Antibody variants against a bacterial HTH cro/C1-type domain-containing protein

The target was a bacterial HTH cro/C1-type domain-containing protein: MGFTYSKLWKKLIDEGMSKTDLREKIKISPSTLAKMSKNQYVSMEILEKICIEFNCDISEILEFKNNENI

The starting antibody Fv, numbered sequentially along its heavy (H:) and light (L:) chains, was: VH: QVQLVQSGAEVKKPGSSVKVSCKASGYTFTKYDIHWVRQAPGQGLEWMGEIYTNDGDTDYNQRFKGRVTITADESTSTAYMELSSLRSEDTAVYYCARVDAGETYALDIWGQGTLVTVSS VL: DIVMTQTPLSLSVTPGQPASISCRSSQSLLSFDGNTDLHWYLQKPGQSPQLLIYEVSNRFSGVPDRFSGSGSGTDFTLKISRVEAEDVGVYYCMQEYDYPFTFGQGTKLEIK

Predicted starting complex, target first:
């Protein structure tokens, strides 16, 4: 699929946060976190929670790549 | 044809370390995370930890904190679990298993297990 | 840690008869995301565990339809509508709701 969360992972590094810190802070499940680590779809509600937590726009979390995989 | 093949049985002395390998084949290694589960003789299953195969990040069962290290080598499609400061209570069969985050989020393929015996 | 409690711990069943295994968690496994990461595994004698049911009720590929899972919240059930000789082994429930991930004690199924 075309979405990646690479910008989010960079934000975590910049903030000194682990994936576990993110999970606990926004109250998402280990399975959702694993989906994001594999660039899978998550609900818009999850993305909204992340944007609120980092006080940022969705463009700082999510990136769409034009090269779709079949 | 999808499989996880683990290294062979080991006999260790208390205080030493063991490193078990888990080689994946038949699928794209970085698409599935690897978990480690152990089973003492005649007992149930105990989750030890996991590694995110695409970036190397790990989560460990707090019970093993400081003694377990999980790593992965994408170039050889192999995960490793190292357990240090071995005690007799660590005698167990150690399994690796993979998780499909996109569908099941469950341990869908398991390795054959590696018996580690800790005795003086 | 979330404690997973299975009942019974041992079950002896006449071939062709149904079997039912209960799994109870010490807290709800329903995540804010709507997931319920409760899975069932079978470990046949001398073998590695194998996945039977994922996310409460979904049969894994190749698992016969005589196996079914149900439940919600803290109470989950695995049913075998008609036990066969190949179903012998130890059944485990497992939660992946929160770290550390934990298994039930196991339920040993035997044919009598």
């Amino acid at each position: 699929m075309g979405f990646t969360y690479s910008k989010l992972w960079k934000k975590l590094i910049d903030e000194g946060m682990s994936k576990t810190d993110l999970r606990e802070k926004i109250k998402i499940s280990p399975s959702t976190l694993a989906k994001m680590s594999k660039n899978q779809y998550v609900s818009m509600e999850i993305l909204e929670k992340i944007c609120i937590e980092f006080n940022c726009d969705i463009s700082e979390i999510l990136e769409f790549k034009n090269n779709e995989n079949i | 044809q999808v499989q996880l093949v683990q290294s062979g049985a080991e006999v260790k002395k208390p205080g030493s370390s063991v490193k078990v390998s888990c080689k994946a084949s038949g699928y794209t290694f970085t698409k599935y995370d690897i978990h480690w589960v152990r089973q003492a003789p005649g007992q149930g299953l105990e989750w030890m930890g996991e590694i995110y195969t695409n970036d190397g990040d790990t989560d460990y069962n707090q019970r093993f904190k400081g003694r377990v290290t999980i790593t992965a080598d994408e170039s050889t499609s192999t995960a490793y679990m190292e357990l240090s400061s071995l005690r007799s209570e660590d005698t167990a069969v150690y399994y690796c298993a993979r998780v499909d985050a996109g569908e099941t989020y469950a341990l869908d393929i398991w390795g054959q297990g590696t018996l580690v015996t800790v005795s003086s | 840690d979330i404690v997973m409690t299975q009942t019974p711990l041992s079950l002896s069943v006449t071939p062709g008869q149904p079997a039912s295994i209960s799994c109870r968690s010490s807290q709800s496994l329903l995540s804010f995301d709507g997931n319920t990461d409760l899975h069932w595994y079978l470990q046949k004698p001398g073998q590695s565990p194998q996945l039977l049911i994922y996310e409460v009720s979904n049969r894994f590929s190749g698992v016969p339809d005589r196996f079914s899972g149900s439940g919600s919240g803290t109470d989950f059930t695995l049913k075998i509508s008609r036990v066969e000789a190949e179903d012998v082994g130890v059944y485990y429930c497992m939660q992946e709701y929160d770290y550390p991930f934990t298994f039930g004690q196991g339920t040993k199924l035997e044919i009598k």

Every structure and binding outcome described here was computed rather than measured.

The first trial made the substitution H:Y105T in CDR-H3, where the tyrosine lay against target Pro30, Ser31 and Ala34. The H:Y105T form was predicted to grip the target far less tightly than the starting design, which remained the baseline. The variant could not be placed on the target with confidence. Threonine was probably too short to cover the helical surface that the ring had spanned.

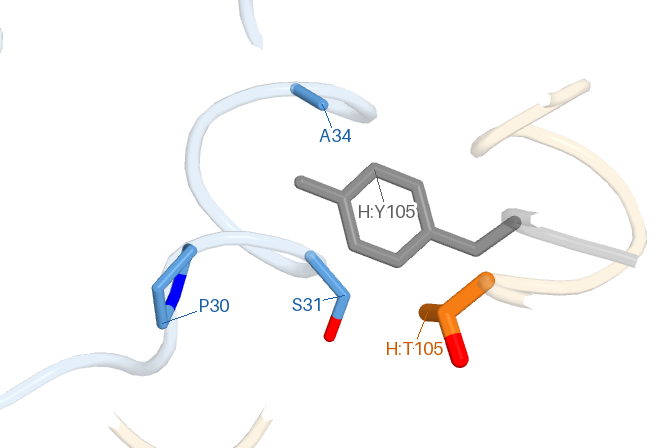
H:Y105T is shown with the old side chain in gray, the new one in orange, and target Pro30, Ser31 and Ala34 in blue. Dashes in these pictures mark polar contacts in a single prediction; only those that persist from model to model count as bonds in the text.

The second trial, L:N35T, replaced a CDR-L1 asparagine that hydrogen-bonded to target Ser31. Its predicted effect on binding was strongly negative, and it was dropped. No reliable complex emerged. Threonine can also form hydrogen bonds, but its shorter, branched side chain may not have reached the same partner.

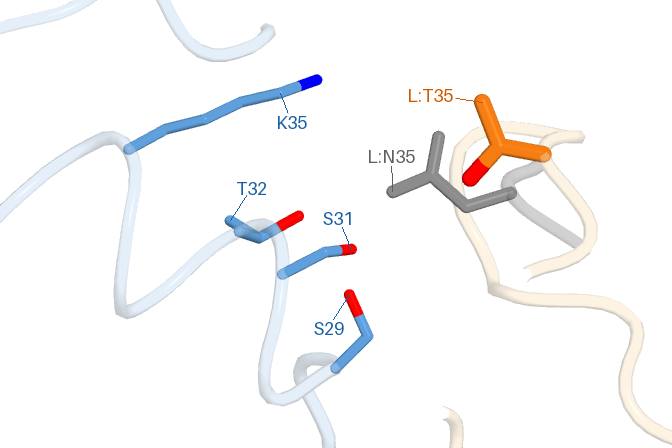
L:N35T is overlaid on the baseline pose beside target Ser29, Ser31, Thr32 and Lys35.

The third trial combined H:K31D with H:Y105F. H:Lys31 only grazed target Lys38, while H:Tyr105 covered target Pro30, Ser31 and Ala34. The pair was predicted to leave the interaction about the same, so the baseline stood. H:Asp31 stayed marginal, and H:Phe105 kept the tyrosine's packing partners. Set beside the threonine result, this suggested that the ring mattered more than its hydroxyl, although the paired substitutions could have offset each other.

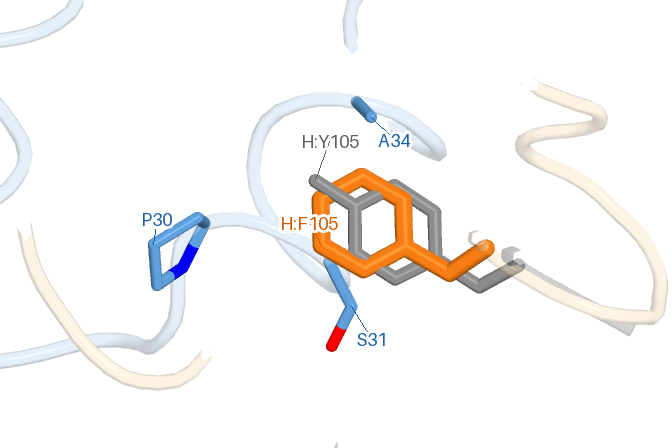
H:Y105F is shown with target Pro30, Ser31 and Ala34.

The fourth trial paired H:Y32V with H:N54L. H:Tyr32 scarcely reached target Lys38, whereas H:Asn54 in CDR-H2 rested against that lysine and hydrogen-bonded both to it and to the backbone of target Ser37. This form was predicted to hold the target far less tightly and was set aside. Its placement was uncertain. Leucine cannot make the amide's hydrogen bonds, which offered one explanation, but losing the tyrosine might also have unsettled CDR-H1.

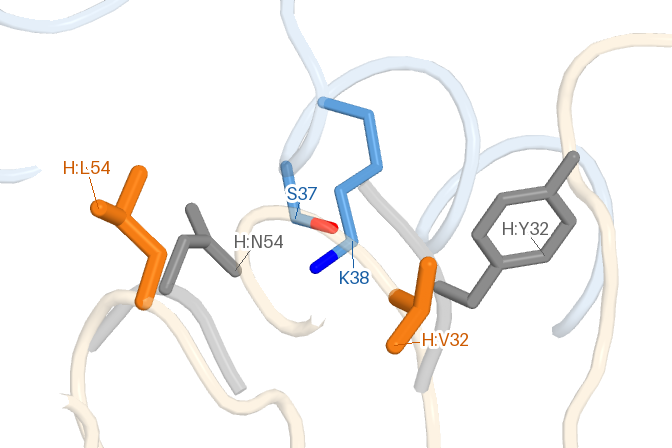
H:N54L and H:Y32V are overlaid on the baseline pose beside target Ser37 and Lys38.

The fifth trial, H:D33T, changed a CDR-H1 aspartate that formed a salt bridge with target Lys38. The computed effect on binding was strongly negative, and the aspartate stayed. There was no dependable structure to inspect, but a neutral threonine presumably left the lysine without its countercharge.

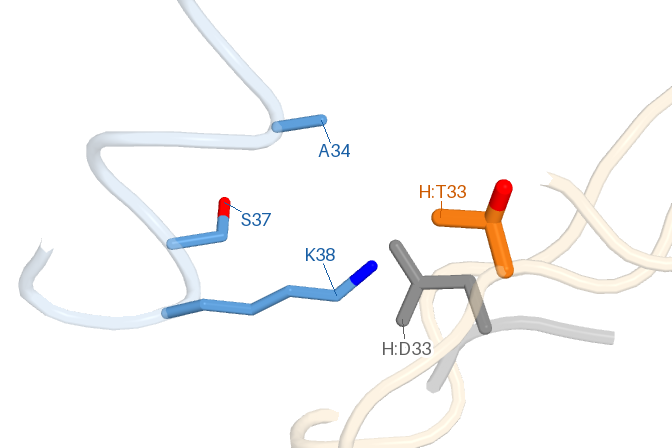
H:D33T is shown with target Ala34, Ser37 and Lys38.

The sixth trial, H:T53D, replaced a CDR-H2 threonine that hydrogen-bonded to the same target lysine. The substitution was predicted to weaken the interaction greatly and was not kept. No convincing binding arrangement was found. An acid near a lysine can be favorable, but H:Asp33 already paired with this one, so another carboxylate may have brought repulsion or been costly to strip of water.

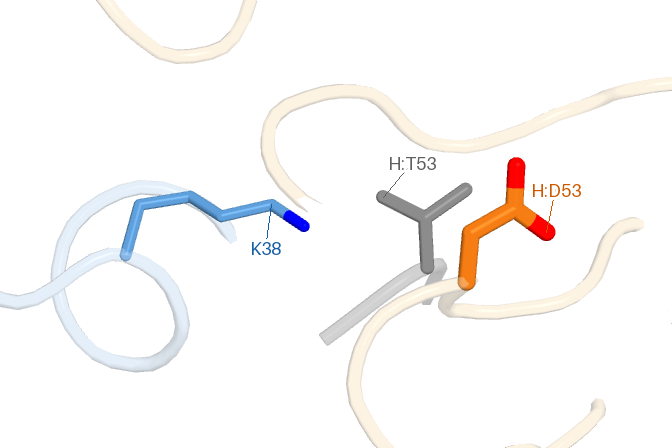
H:T53D is shown with target Lys38.

The seventh trial made L:F101I in CDR-L3, where the phenylalanine sat against target Pro30. The L:F101I form was expected to grip far less tightly, leaving the baseline unchanged. Its position on the target could not be settled. Flat aromatic faces stack well against proline, and branched isoleucine probably could not reproduce that fit.

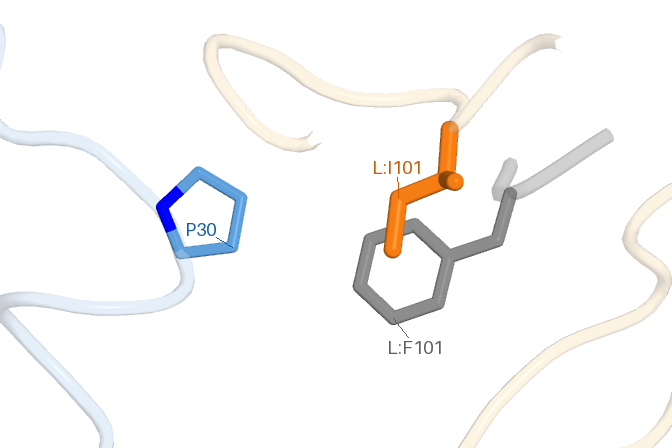
L:F101I is shown with target Pro30.

The eighth trial was L:D33S in CDR-L1. This aspartate hydrogen-bonded to target Thr32 and to both the backbone and side chain of target Ser29, and it leaned on target Ile46. The predicted effect on binding was strongly negative, and the substitution was discarded. The modelled complex was too uncertain to interpret, but a small hydroxyl seemed unlikely to sustain the network built around a carboxylate.

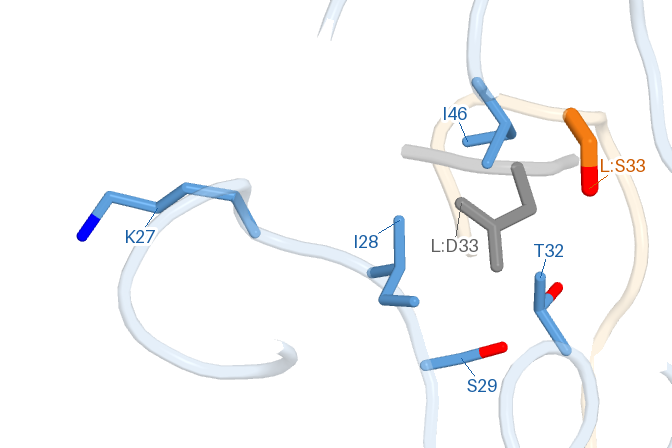
L:D33S is overlaid on the baseline pose beside target Lys27, Ile28, Ser29, Thr32 and Ile46.

The ninth trial, H:D57Y, replaced a CDR-H2 aspartate that formed a salt bridge with target Lys19. It was predicted to strengthen the interaction, and the variant became the baseline. H:Tyr57 lay against target Lys19 and hydrogen-bonded to target Thr20. Elsewhere, H:Asn54 and H:Asp55 gained hydrogen bonds to target Ser37, while H:Thr30 lost its backbone bond to target Lys38 and H:Tyr105 lost its packing against target Ala34. Lysine has a long hydrocarbon stem, and with H:Asp55 available to meet its charge, a ring against that stem may have been worth more than another acid.

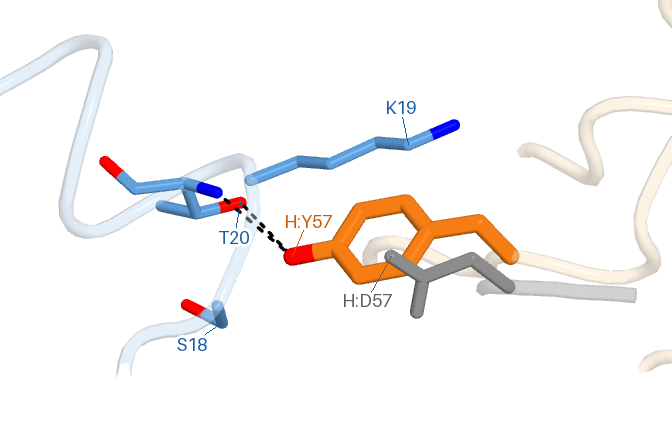
H:D57Y is shown with target Ser18, Lys19 and Thr20.

The tenth trial added L:E96M in CDR-L3, where the glutamate only brushed target Pro30. The computed effect on binding was positive, so it joined H:D57Y in the baseline. Methionine made equally little contact, leaving the gain unexplained at the interface. Removing a partly buried charge might have helped the loop settle.

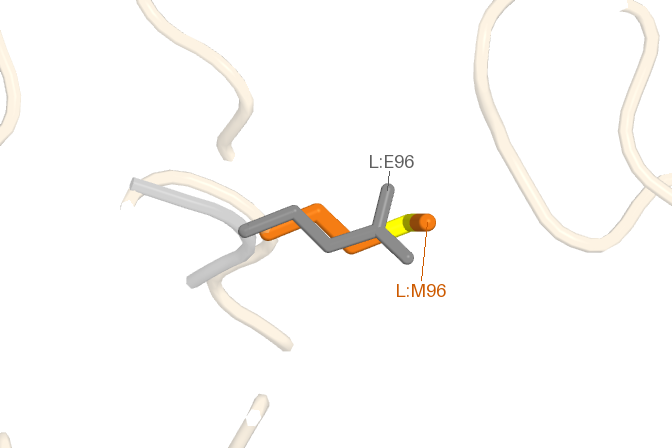
The substitution L:E96M is shown in close-up.

The eleventh trial, H:D33S, returned to the aspartate paired with target Lys38. This form was predicted to grip less tightly than the baseline and was not retained. Serine made no consistent target contact. H:Thr30 regained its backbone bond to target Lys38 and H:Asp59 formed a salt bridge with target Arg23, but the recently gained bonds to target Ser37 disappeared, as did the packing of H:Tyr105 against target Pro30. The rearrangement apparently did not repay the lost charge pairing.

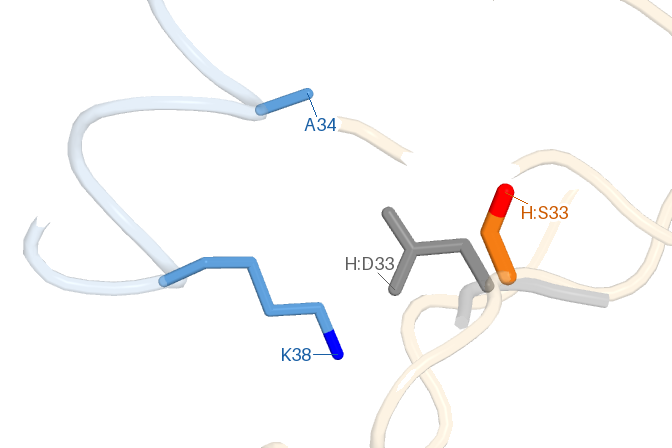
H:D33S is shown with target Ala34 and Lys38.

The twelfth trial combined L:D33N and L:N35T. In the current baseline, L:Asp33 hydrogen-bonded to target Thr32, and L:Asn35 only skimmed target Ser31 and Lys35. The predicted effect on binding was strongly negative, and neither substitution was kept. No trustworthy placement resulted. Because L:N35T alone had fared similarly on the starting design, this trial could not show whether L:Asp33 needed its charge.

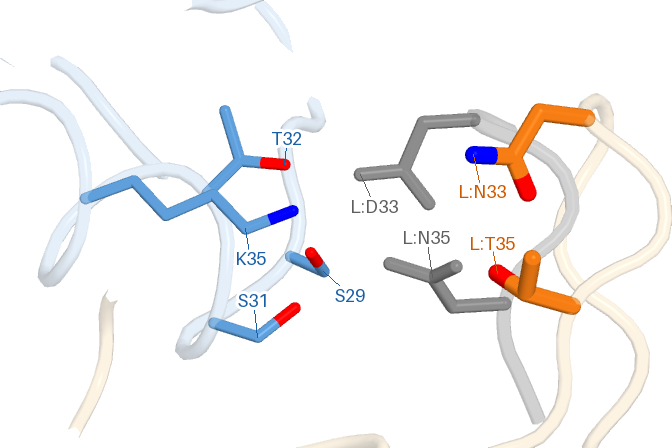
L:D33N and L:N35T are overlaid on the baseline pose beside target Ser29, Ser31, Thr32 and Lys35.

The thirteenth trial, H:D33L, put a hydrophobic side chain in place of the aspartate that bridged to target Lys38. It was predicted to weaken the interaction, and the baseline held. Leucine made only glancing contact with target Ala34 and Lys38. H:Thr30 recovered its bond to target Lys38 and H:Tyr105 its packing against target Ala34, while H:Asn54 and H:Asp55 lost hydrogen bonds to target Ser37. Threonine, serine and leucine had all fallen short here, pointing to the missing negative charge as the common cause.

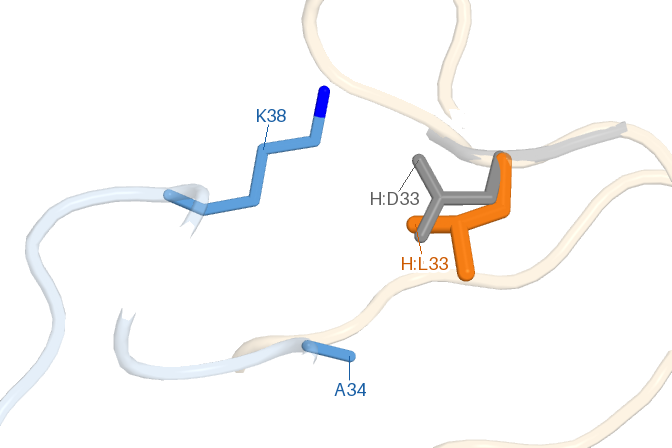
H:D33L is shown with target Ala34 and Lys38.

The fourteenth trial paired H:K31Q with L:Y97A. H:Lys31 had only faint contact with target Lys38, as did L:Tyr97 with target Pro30. This form was predicted to grip more tightly, and both substitutions entered the baseline. The new residues remained peripheral. H:Asn54 and H:Asp55 lost hydrogen bonds to target Ser37, and L:Phe32 no longer rested on target Glu45. The contacts therefore did not explain the improvement, and neither substitution could be credited alone.

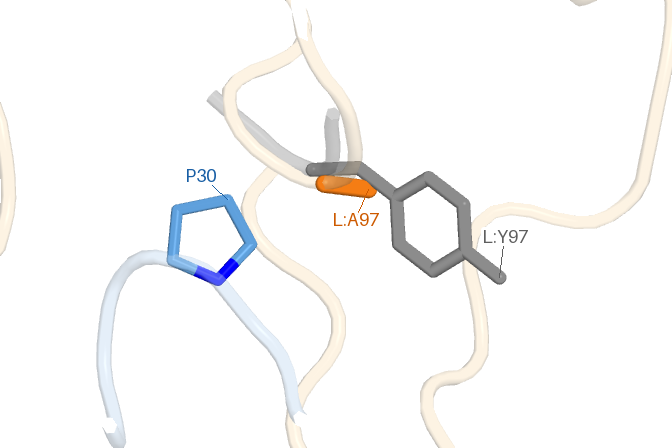
L:Y97A is shown with target Pro30.

The fifteenth trial, L:Y99V, replaced a CDR-L3 tyrosine that lay against target Arg23 and Pro30. Its computed effect on binding was strongly negative, and the tyrosine stayed. The antibody adopted a different pose, with valine against target Ser31. The large ring had probably helped fix the orientation by spanning a gap that valine could not.

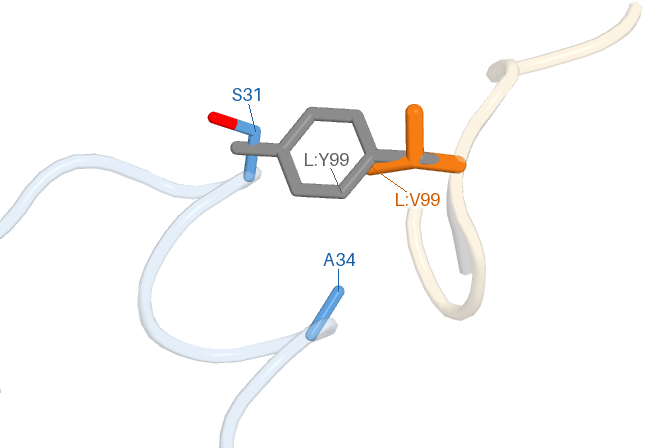
L:Y99V is shown with target Ser31 and Ala34, with the baseline binder overlaid on the variant's pose.

The best design overall came from the fourteenth trial and carried H:K31Q, H:D57Y, L:E96M and L:Y97A. Its predicted binding ranked far above that of the starting design, with moderate confidence in the modelled interface. Its sequence was: VH: QVQLVQSGAEVKKPGSSVKVSCKASGYTFTQYDIHWVRQAPGQGLEWMGEIYTNDGYTDYNQRFKGRVTITADESTSTAYMELSSLRSEDTAVYYCARVDAGETYALDIWGQGTLVTVSS VL: DIVMTQTPLSLSVTPGQPASISCRSSQSLLSFDGNTDLHWYLQKPGQSPQLLIYEVSNRFSGVPDRFSGSGSGTDFTLKISRVEAEDVGVYYCMQMADYPFTFGQGTKLEIK

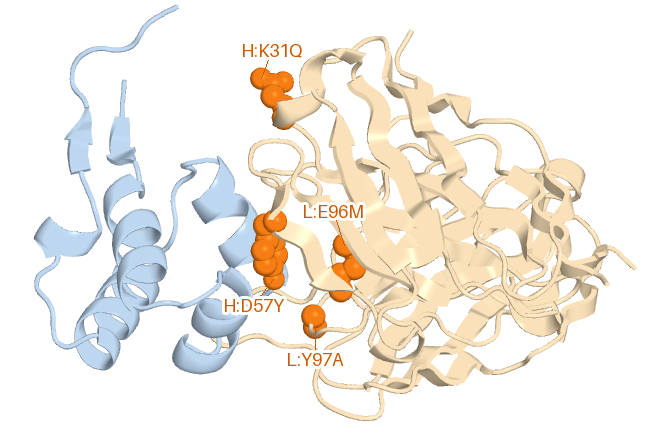
The whole final complex is shown with the target in pale blue, the binder in pale orange and the side chains that differ from the start as orange spheres.

Taken together, the predictions favored a precise polar setting for target Lys38: an acid at H:Asp33, with neutral hydrogen-bonding side chains at H:Thr53 and probably H:Asn54. Around target Pro30 they favored aromatic rings at H:Tyr105, L:Tyr99 and L:Phe101, with phenylalanine apparently acceptable at the first. Target Ser29, Ser31 and Thr32 were best served by keeping L:Asp33 and L:Asn35, and target Lys19 by a ring at H:Tyr57 alongside the acid at H:Asp55. At the margins, the predictions preferred L:Met96 and, as a pair, H:Gln31 and L:Ala97. They argued against neutralizing H:Asp33, putting an acid in place of H:Thr53, shortening those CDR-L1 polar side chains, or trading the rings that pressed against target Pro30 for smaller branched residues.